The target is a beta-hydroxyacyl-ACP dehydratase from a Planctomycetota bacterium.

Target sequence: MPRALVDLSSLDLSQDVLPIETVRAHLPHRHEFQMIDGVCHLDLEAGSIVSYKDWDPEPWWARGHIPGRPLMPGVLQCEGAAQTATLLLKLLEGYAPEQFVGLGGLENTRFRGQVTPPCRVHFVSTVGKKSGNRMARYPAQAYCGGKLVMDMELLGVLL

Starting nanobody (VHH), numbered sequentially along the chain: EVQLQASGGGFVQPGGSLRLSCAASGAPRYAPTRGWFRQAPGKEREFVSAITGVLIVRHYYADSVKGRFTISRDNSKNTVYLQMNSLRAEDTATYYCAWFIPGGGEPLGAYWGQGTQVTVSS

The two are predicted to dock like this:
Amino acid sequence: MPRALVDLSSLDLSQDVLPIETVRAHLPHRHEFQMIDGVCHLDLEAGSIVSYKDWDPEPWWARGHIPGRPLMPGVLQCEGAAQTATLLLKLLEGYAPEQFVGLGGLENTRFRGQVTPPCRVHFVSTVGKKSGNRMARYPAQAYCGGKLVMDMELLGVLL
Amino acid sequence: EVQLQASGGGFVQPGGSLRLSCAASGAPRYAPTRGWFRQAPGKEREFVSAITGVLIVRHYYADSVKGRFTISRDNSKNTVYLQMNSLRAEDTATYYCAWFIPGGGEPLGAYWGQGTQVTVSS
């Protein structure tokens, strides 16, 4: 089991710390791909972020993934974590809201538990490190019910 | 804690130049955007310029100052500069420096300096 990027039990995750308008300005994703409902922790000195997505009992993916046994697709866990890491990158590097940040890859991805609706999923990312000239690696994790369900490294394109 | 000290304002004729400085005491490591805002009497404070980025440095300018103003920084001195060339009467304002995070219109978590007056008049 990998180490927690942030000790979630030590944080008050009950309050949003960014206006949702700021999140929506930096992350243009909408509708089914709006994977972030809020940001409940942001520490720009330490370089860490915690966001969340709330799923009601019948999210859009449940009828197809998997019929009769709703399970959050692992790739949507990766998408939510990638949006969260992208937001951290944009805030730390001072990107303007309208600027695009590219996804270069997902690496070392492991799924460690099931996510069943209804649930709140927390996405966690910390400051990345430069990899080559225009790339950075951002570790990311997803949690549900206080348990780690996914960990990966996001490879982001620095522009 | 973090204190920002802006300087370099003054009187200048149209077409002239000034260089503003803003030095920080303290080191807000993860407020990576340093910038300038200005406010003329009776008007709302407006964005002028910003410099940001740890891995890749980026420069931003309001349309009204592009090509005339240049922002730069010296991280060893915790200082940001605004070189203002080809000054116009409409650049007359109190100029404020800030360390902040870009948000959809308003800066987030900003540390503000005291203003320095720039007056452009013949």

None of these binders has been made or tested, and all structures and binding effects are computed predictions.

## Variant 1: G53N

We begin with G53N, in the binder's CDR2. Predicted affinity for the target worsens. Neither the starting design nor this variant has a reliable modelled position on the target, so there are no contacts to compare. Glycine can adopt backbone angles that are difficult for most residues, and the loop may need that freedom. The starting design remains the best design so far.

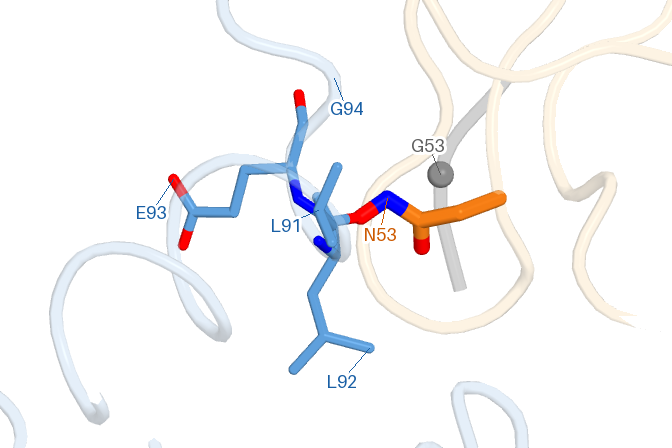
G53N near target Leu91 to Gly94, with the old binder laid onto the new pose, the old side chain gray, the new one orange and target residues blue. Dashes in these pictures mark polar contacts in a single prediction; the description keeps to bonds found in a majority of the models.

## Variant 2: L108N

After L108N, the modelled interface is plausibly as stable as before. This CDR3 mutation replaces a hydrophobic side chain with a polar amide of similar size. With the binder's placement uncertain in both cases, the tie says little about which chemistry the position prefers. Leu108 stays.

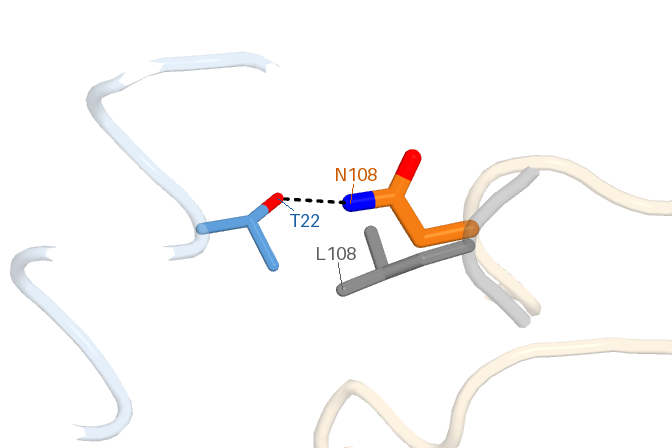
L108N near target Thr22, with the old binder laid onto the new pose.

## Variant 3: I56V

Let's look at I56V, which is predicted to leave binding about the same. Valine is one carbon smaller than isoleucine and shares its branching next to the backbone, making this a conservative change to CDR2. The binder still has no dependable pose, and the mutation is not kept.

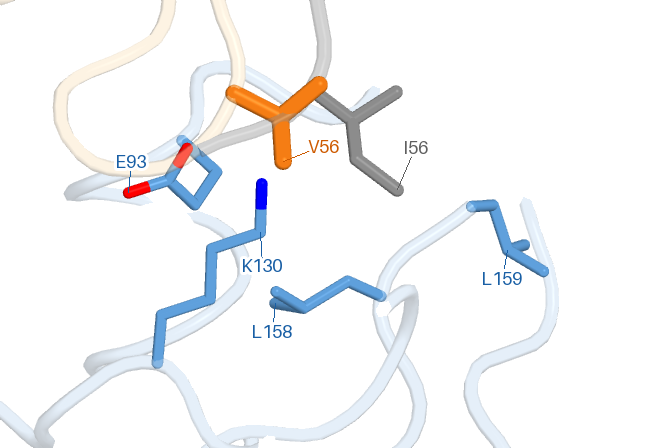
I56V with target Glu93, Lys130, Leu158 and Leu159.

## Variant 4: Y30F

Next is Y30F, in CDR1, and predicted affinity holds about steady. Phenylalanine retains the aromatic ring of tyrosine but lacks its hydroxyl. Neither version docks convincingly, so we cannot tell what that hydroxyl would do at an interface. We continue from the starting design.

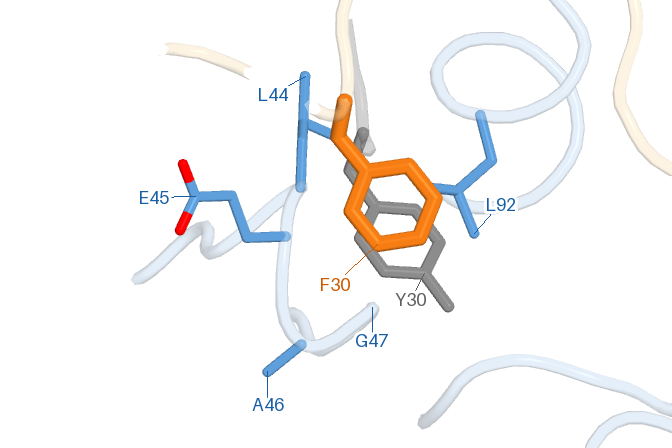
Y30F with target Leu44, Glu45 and Leu92.

## Variant 5: R29K+L55G

With R29K+L55G, the modelled interface is plausibly less stable. The CDR1 mutation preserves a positive charge, while the CDR2 mutation removes a hydrophobic side chain and loosens the backbone. L55G is the more drastic chemically, but the two arrive together and the pose remains uncertain, so neither can be singled out. Both are dropped.

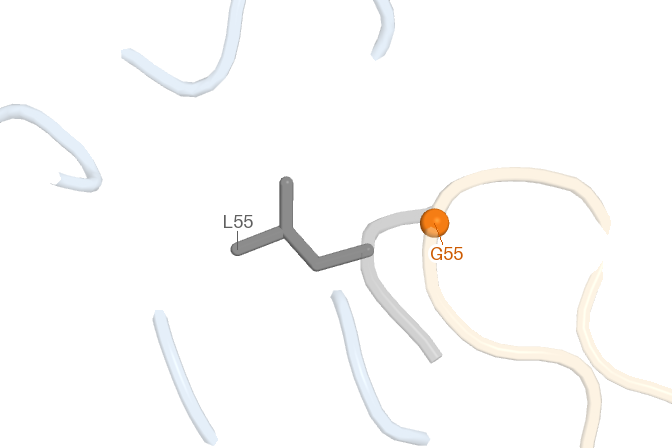
L55G with the old binder laid onto the new pose and no target residue close enough to draw.

## Variant 6: G53L+G103Q

Consider G53L+G103Q, a pair predicted to hurt binding. Each mutation replaces a glycine with a sizeable side chain, one in CDR2 and the other in CDR3. There are no trustworthy contacts to explain the decline. It is consistent with the result for G53N, although Gln103 could be responsible too. Both glycines stay.

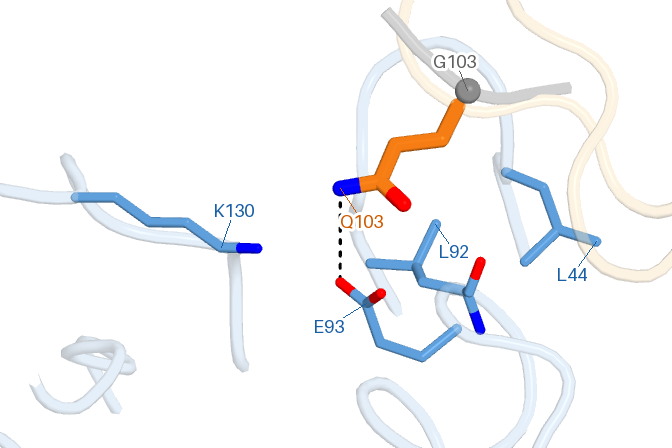
G103Q with target Leu44, Leu92, Glu93 and Lys130, the old binder laid onto the new pose.

## Variant 7: P32L+I56K

For P32L+I56K, predicted affinity falls. Leucine removes the backbone constraint that proline imposes on CDR1, and lysine puts a positive charge where CDR2 had a hydrocarbon. Either could be costly, and without a settled pose the contacts cannot decide between them. The pair is discarded.

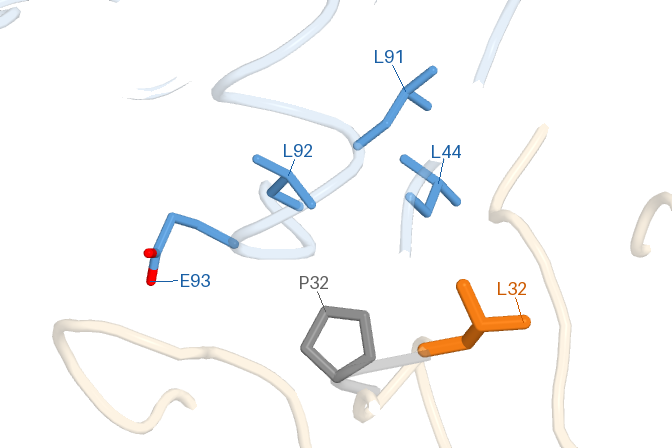
P32L with target Leu44, Leu91, Leu92 and Glu93.

## Variant 8: I101F+G104N

The modelled interface after I101F+G104N is plausibly about as stable as that of the starting design. CDR3 acquires an aromatic ring and an amide, yet the binder still finds no well-defined position. The mutations might each matter little, or their effects might cancel. Neither is carried forward.

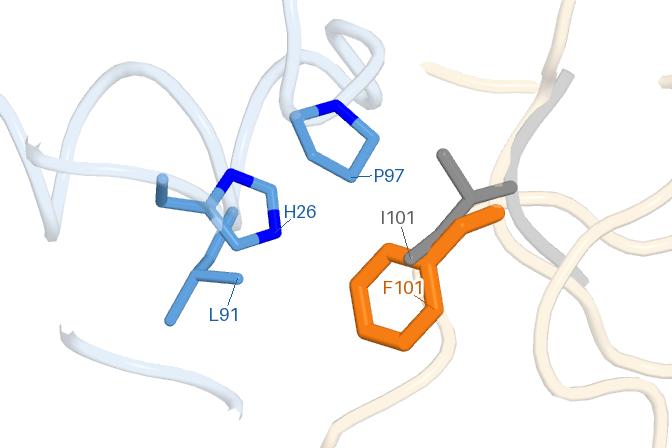
I101F with target His26, Leu91 and Pro97, the old binder laid onto the new pose.

## Variant 9: G53Q

Now take G53Q, which is expected to weaken binding. Again there is no reliable pose to inspect. Asparagine and glutamine have each fared worse than glycine here on their own, and leucine has done so as part of a pair. A reasonable inference is that position 53 needs glycine's small size or flexibility. The starting design is still the best design so far.

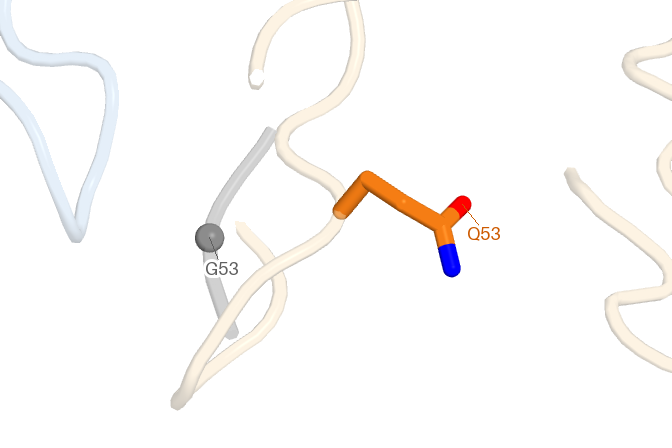
G53Q with the old binder laid onto the new pose and no target residue near enough to show.

## Variant 10: I56F+G109Y

Next comes I56F+G109Y. Predicted affinity improves greatly, and the binder now has a credible pose. Phe56 lies against target Glu93, Lys130, Asn133, Ala136 and Leu158, and its backbone makes a hydrogen bond to Glu93. Tyr109, in CDR3, makes no consistent contact with the target.

Some of those target residues are charged, but lysine and glutamate have hydrocarbon stems that a ring can rest on. Together with alanine and leucine, they may offer a surface that phenylalanine covers better than isoleucine or valine. The contacts point toward Phe56, though this variant cannot exclude an indirect contribution from Tyr109. Both mutations enter the best design so far.

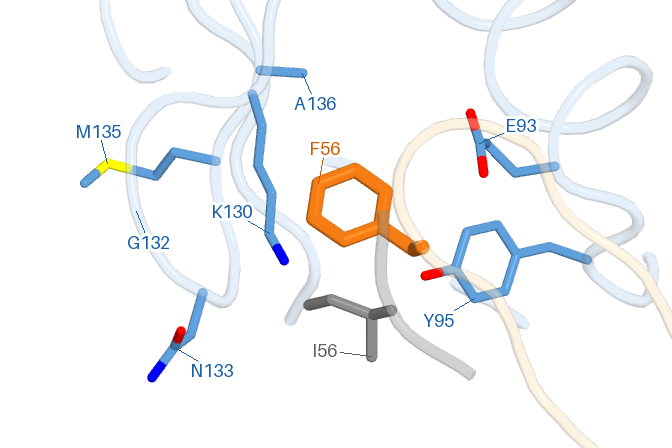
I56F with target Glu93, Tyr95, Lys130, Asn133, Met135 and Ala136.

## Variant 11: I101L

After I101L, the modelled interface is plausibly more stable. This CDR3 position rests against Leu91, in a target helix, both before and after the mutation. Elsewhere, binder Val54 loses its contact with target Leu92, so the contacts alone do not explain the gain. Leucine branches farther from the backbone than isoleucine and may simply fit the hydrophobic spot more comfortably. Leu101 joins Phe56 and Tyr109 in the best design so far.

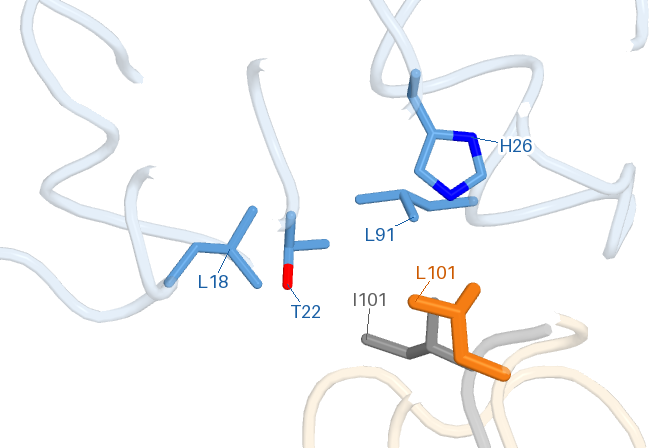
I101L with target Leu18, Thr22, His26 and Leu91.

## Variant 12: T33S

Let's turn to T33S, which is predicted to hurt binding. Threonine and serine both only graze target Gly94, and the visible losses lie elsewhere. Binder Pro32 comes away from target Leu91 and Gly94, and binder Leu55 from target Lys130. Threonine's extra methyl group may help hold CDR1 and the neighbouring CDR2 in shape, which would let a residue with little direct contact matter. Thr33 stays.

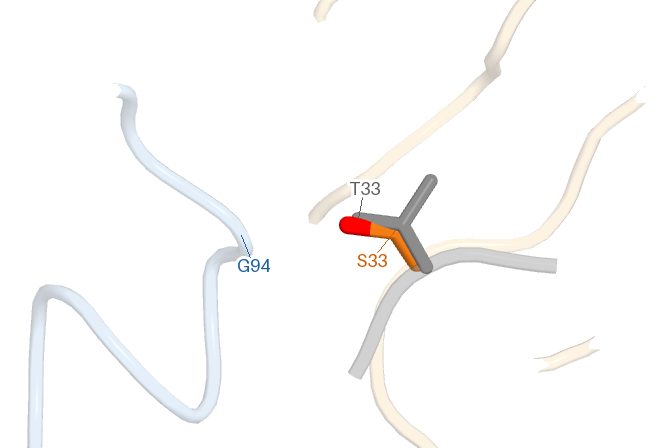
T33S beside target Gly94.

## Variant 13: F56Q

With F56Q, predicted affinity worsens. In the best design so far, Phe56 touches target Glu93, Lys130, Asn133, Arg134, Met135, Ala136 and Leu158. Gln56 keeps the backbone hydrogen bond to Glu93 and adds a bond to the backbone of target Leu159, but gives up the ring's packing. Binder Leu55 also shifts from target Lys130 to Gly128.

The new hydrogen bond apparently does not pay for the lost surface. An amide already bonds well with water, so it often gains little by bonding to a protein instead. This single mutation supports the importance of Phe56, which is retained.

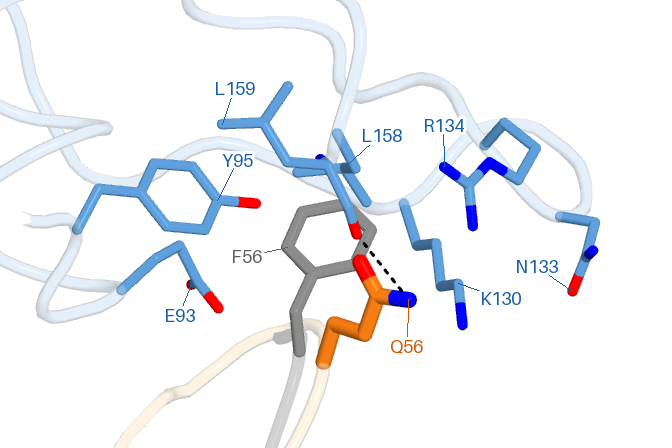
F56Q with target Glu93, Tyr95, Lys130, Arg134, Leu158 and Leu159.

## Variant 14: P32M+L108V

The modelled interface after P32M+L108V is plausibly less stable. Pro32 sits against target Leu91 and Gly94, whereas Met32 reaches to Leu44. Leu108 only brushes target Pro97, whereas Val108 meets Pro19 and Thr22. Binder Ala31 and Val54 gain contacts with target Leu44 and Leu92, respectively, and the backbone of binder Pro102 bonds to target His26. Binder Leu55 loses target Lys130.

Added contacts evidently do not guarantee a better prediction. Both variants that replace Pro32 have fared worse, suggesting that its rigidity helps, but each carries a second mutation that could be to blame. The pair is dropped.

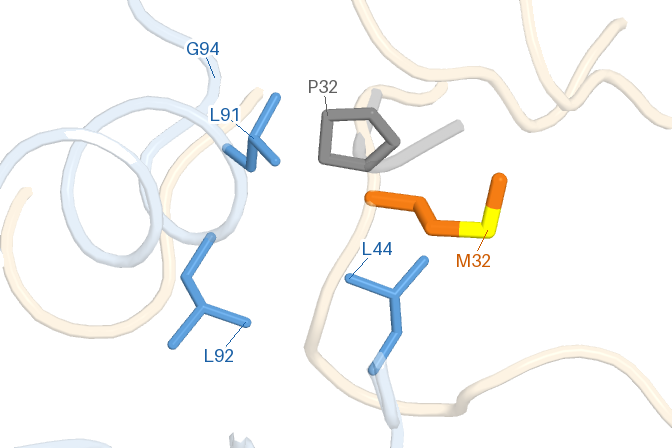
P32M with target Leu44, Leu91, Leu92 and Gly94.

## Variant 15: R58M

Now consider R58M, in CDR2, which is predicted to help binding greatly. Arg58 lies against target Tyr95 and makes a hydrogen bond to the backbone of Glu93. Met58 gives up that bond, keeps Tyr95, and adds contacts with target Gln99 and Leu158. A flexible, uncharged side chain probably suits the space between the target's tyrosine and leucine, where arginine's charge would be costly to shield from water.

The surrounding residues adjust too. Binder Thr33 now bonds to the backbone of target Gly94, binder Thr52 meets target Tyr95, and binder Pro32 trades target Leu91 for Glu93. Binder Leu55 leaves target Lys129, and Phe56 stops resting on target Glu93. Some of the gain may come from this reseating. Met58 is carried into the best design so far.

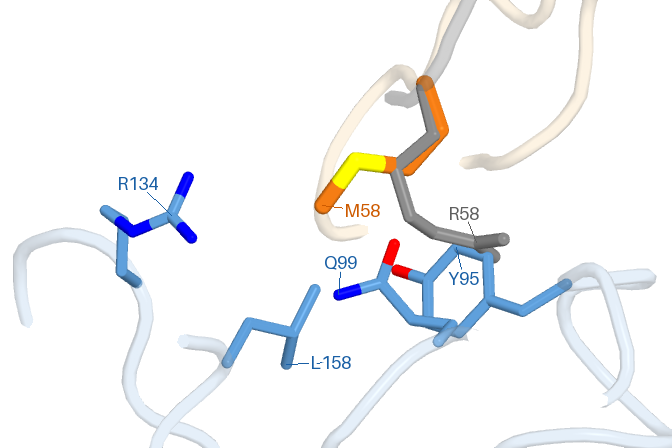
R58M with target Tyr95, Gln99, Arg134 and Leu158, the old binder laid onto the new pose.

## Variant 16: Y30Q

For Y30Q, predicted affinity is roughly maintained. Tyr30 touches target Leu44 and Leu92 and makes a hydrogen bond to the Leu92 backbone, while Gln30 keeps only the Leu44 contact. Binder Leu101 picks up Leu44 as well, and the backbone bond to target Thr22 passes from binder Gly104 to Gly103. Either these adjustments compensate or the ring contributes little. As with Y30F, position 30 looks tolerant, and Tyr30 stays.

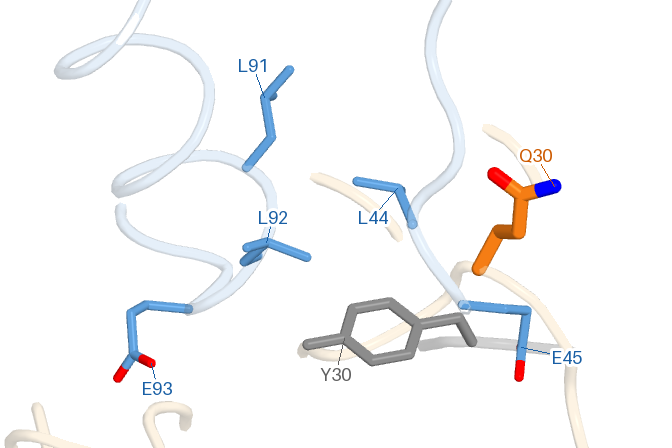
Y30Q with target Leu44, Glu45, Leu91, Leu92 and Glu93.

## Variant 17: F56E

After F56E, the modelled interface is plausibly far less stable. Phe56 lies against target Lys130, Arg134, Met135 and Leu158, with its backbone bonded to Tyr95. With Glu56, the binder no longer has a dependable pose.

The nearby lysine and arginine might seem to invite an acid. However, glutamate removes the ring and brings a charge toward the target's methionine and leucine. Together with the glutamine result, this suggests that broad nonpolar contact matters more here than polar pairing. The mutation is rejected.

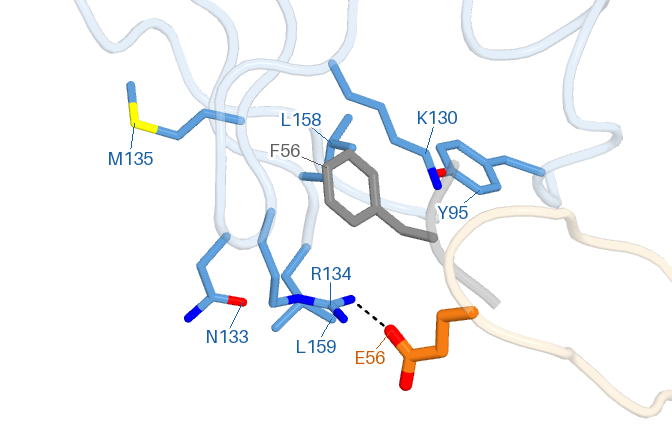
F56E with target Tyr95, Lys130, Arg134, Met135 and Leu158.

## What the predictions favor

The best design overall carries I56F+R58M+I101L+G109Y. It is predicted to bind far better than the starting design, and its modelled interface is well defined.

Final sequence: EVQLQASGGGFVQPGGSLRLSCAASGAPRYAPTRGWFRQAPGKEREFVSAITGVLFVMHYYADSVKGRFTISRDNSKNTVYLQMNSLRAEDTATYYCAWFLPGGGEPLYAYWGQGTQVTVSS

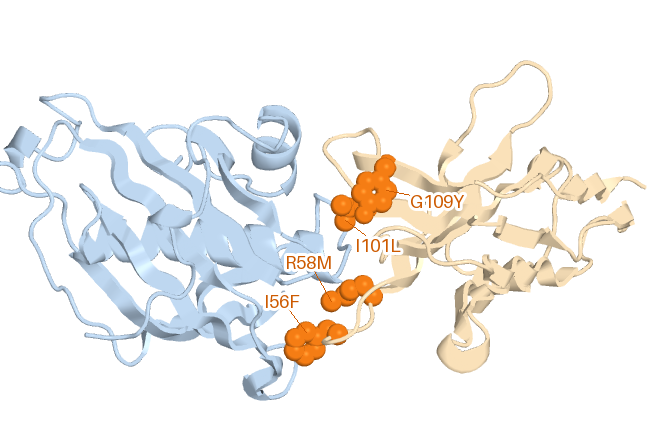
The whole final complex, with the target pale blue, the binder pale orange and side chains that differ from the start as orange spheres.

The predictions favor a binder whose CDR2 covers the surface around target Tyr95 and Leu158 with nonpolar side chains. Position 56 does best with the aromatic ring of phenylalanine, against target Lys130, Arg134, Met135 and Leu158. Position 58 prefers uncharged methionine to arginine, against target Tyr95, Gln99 and Leu158. Framework Tyr60, never varied, extends this patch by touching target Tyr95 and Ala96 and bonding to the Ala96 backbone and Gln99.

Next to that patch, hydrogen bonds hold the turn at the end of a target helix. Binder Thr52 and the backbone of Gly53, Val54 and Leu55 engage target Glu93, while binder Thr33 bonds to the backbone of target Gly94. The predictions favor glycine at 53, threonine over serine at 33 and, less certainly, proline at 32.

In CDR3, leucine is preferred to isoleucine at 101, against target Leu91. The backbone of binder Pro102 and Gly104 bonds to target His26 and Thr22, respectively, and binder Leu108 rests on target Leu18, Pro19 and Thr22. Position 30 appears forgiving, and the value of Tyr109 is never isolated.

The changes to avoid are a side chain at 53, a return to arginine at 58 and, above all, a polar or charged replacement for the ring at 56, even when nearby target charges make one look attractive.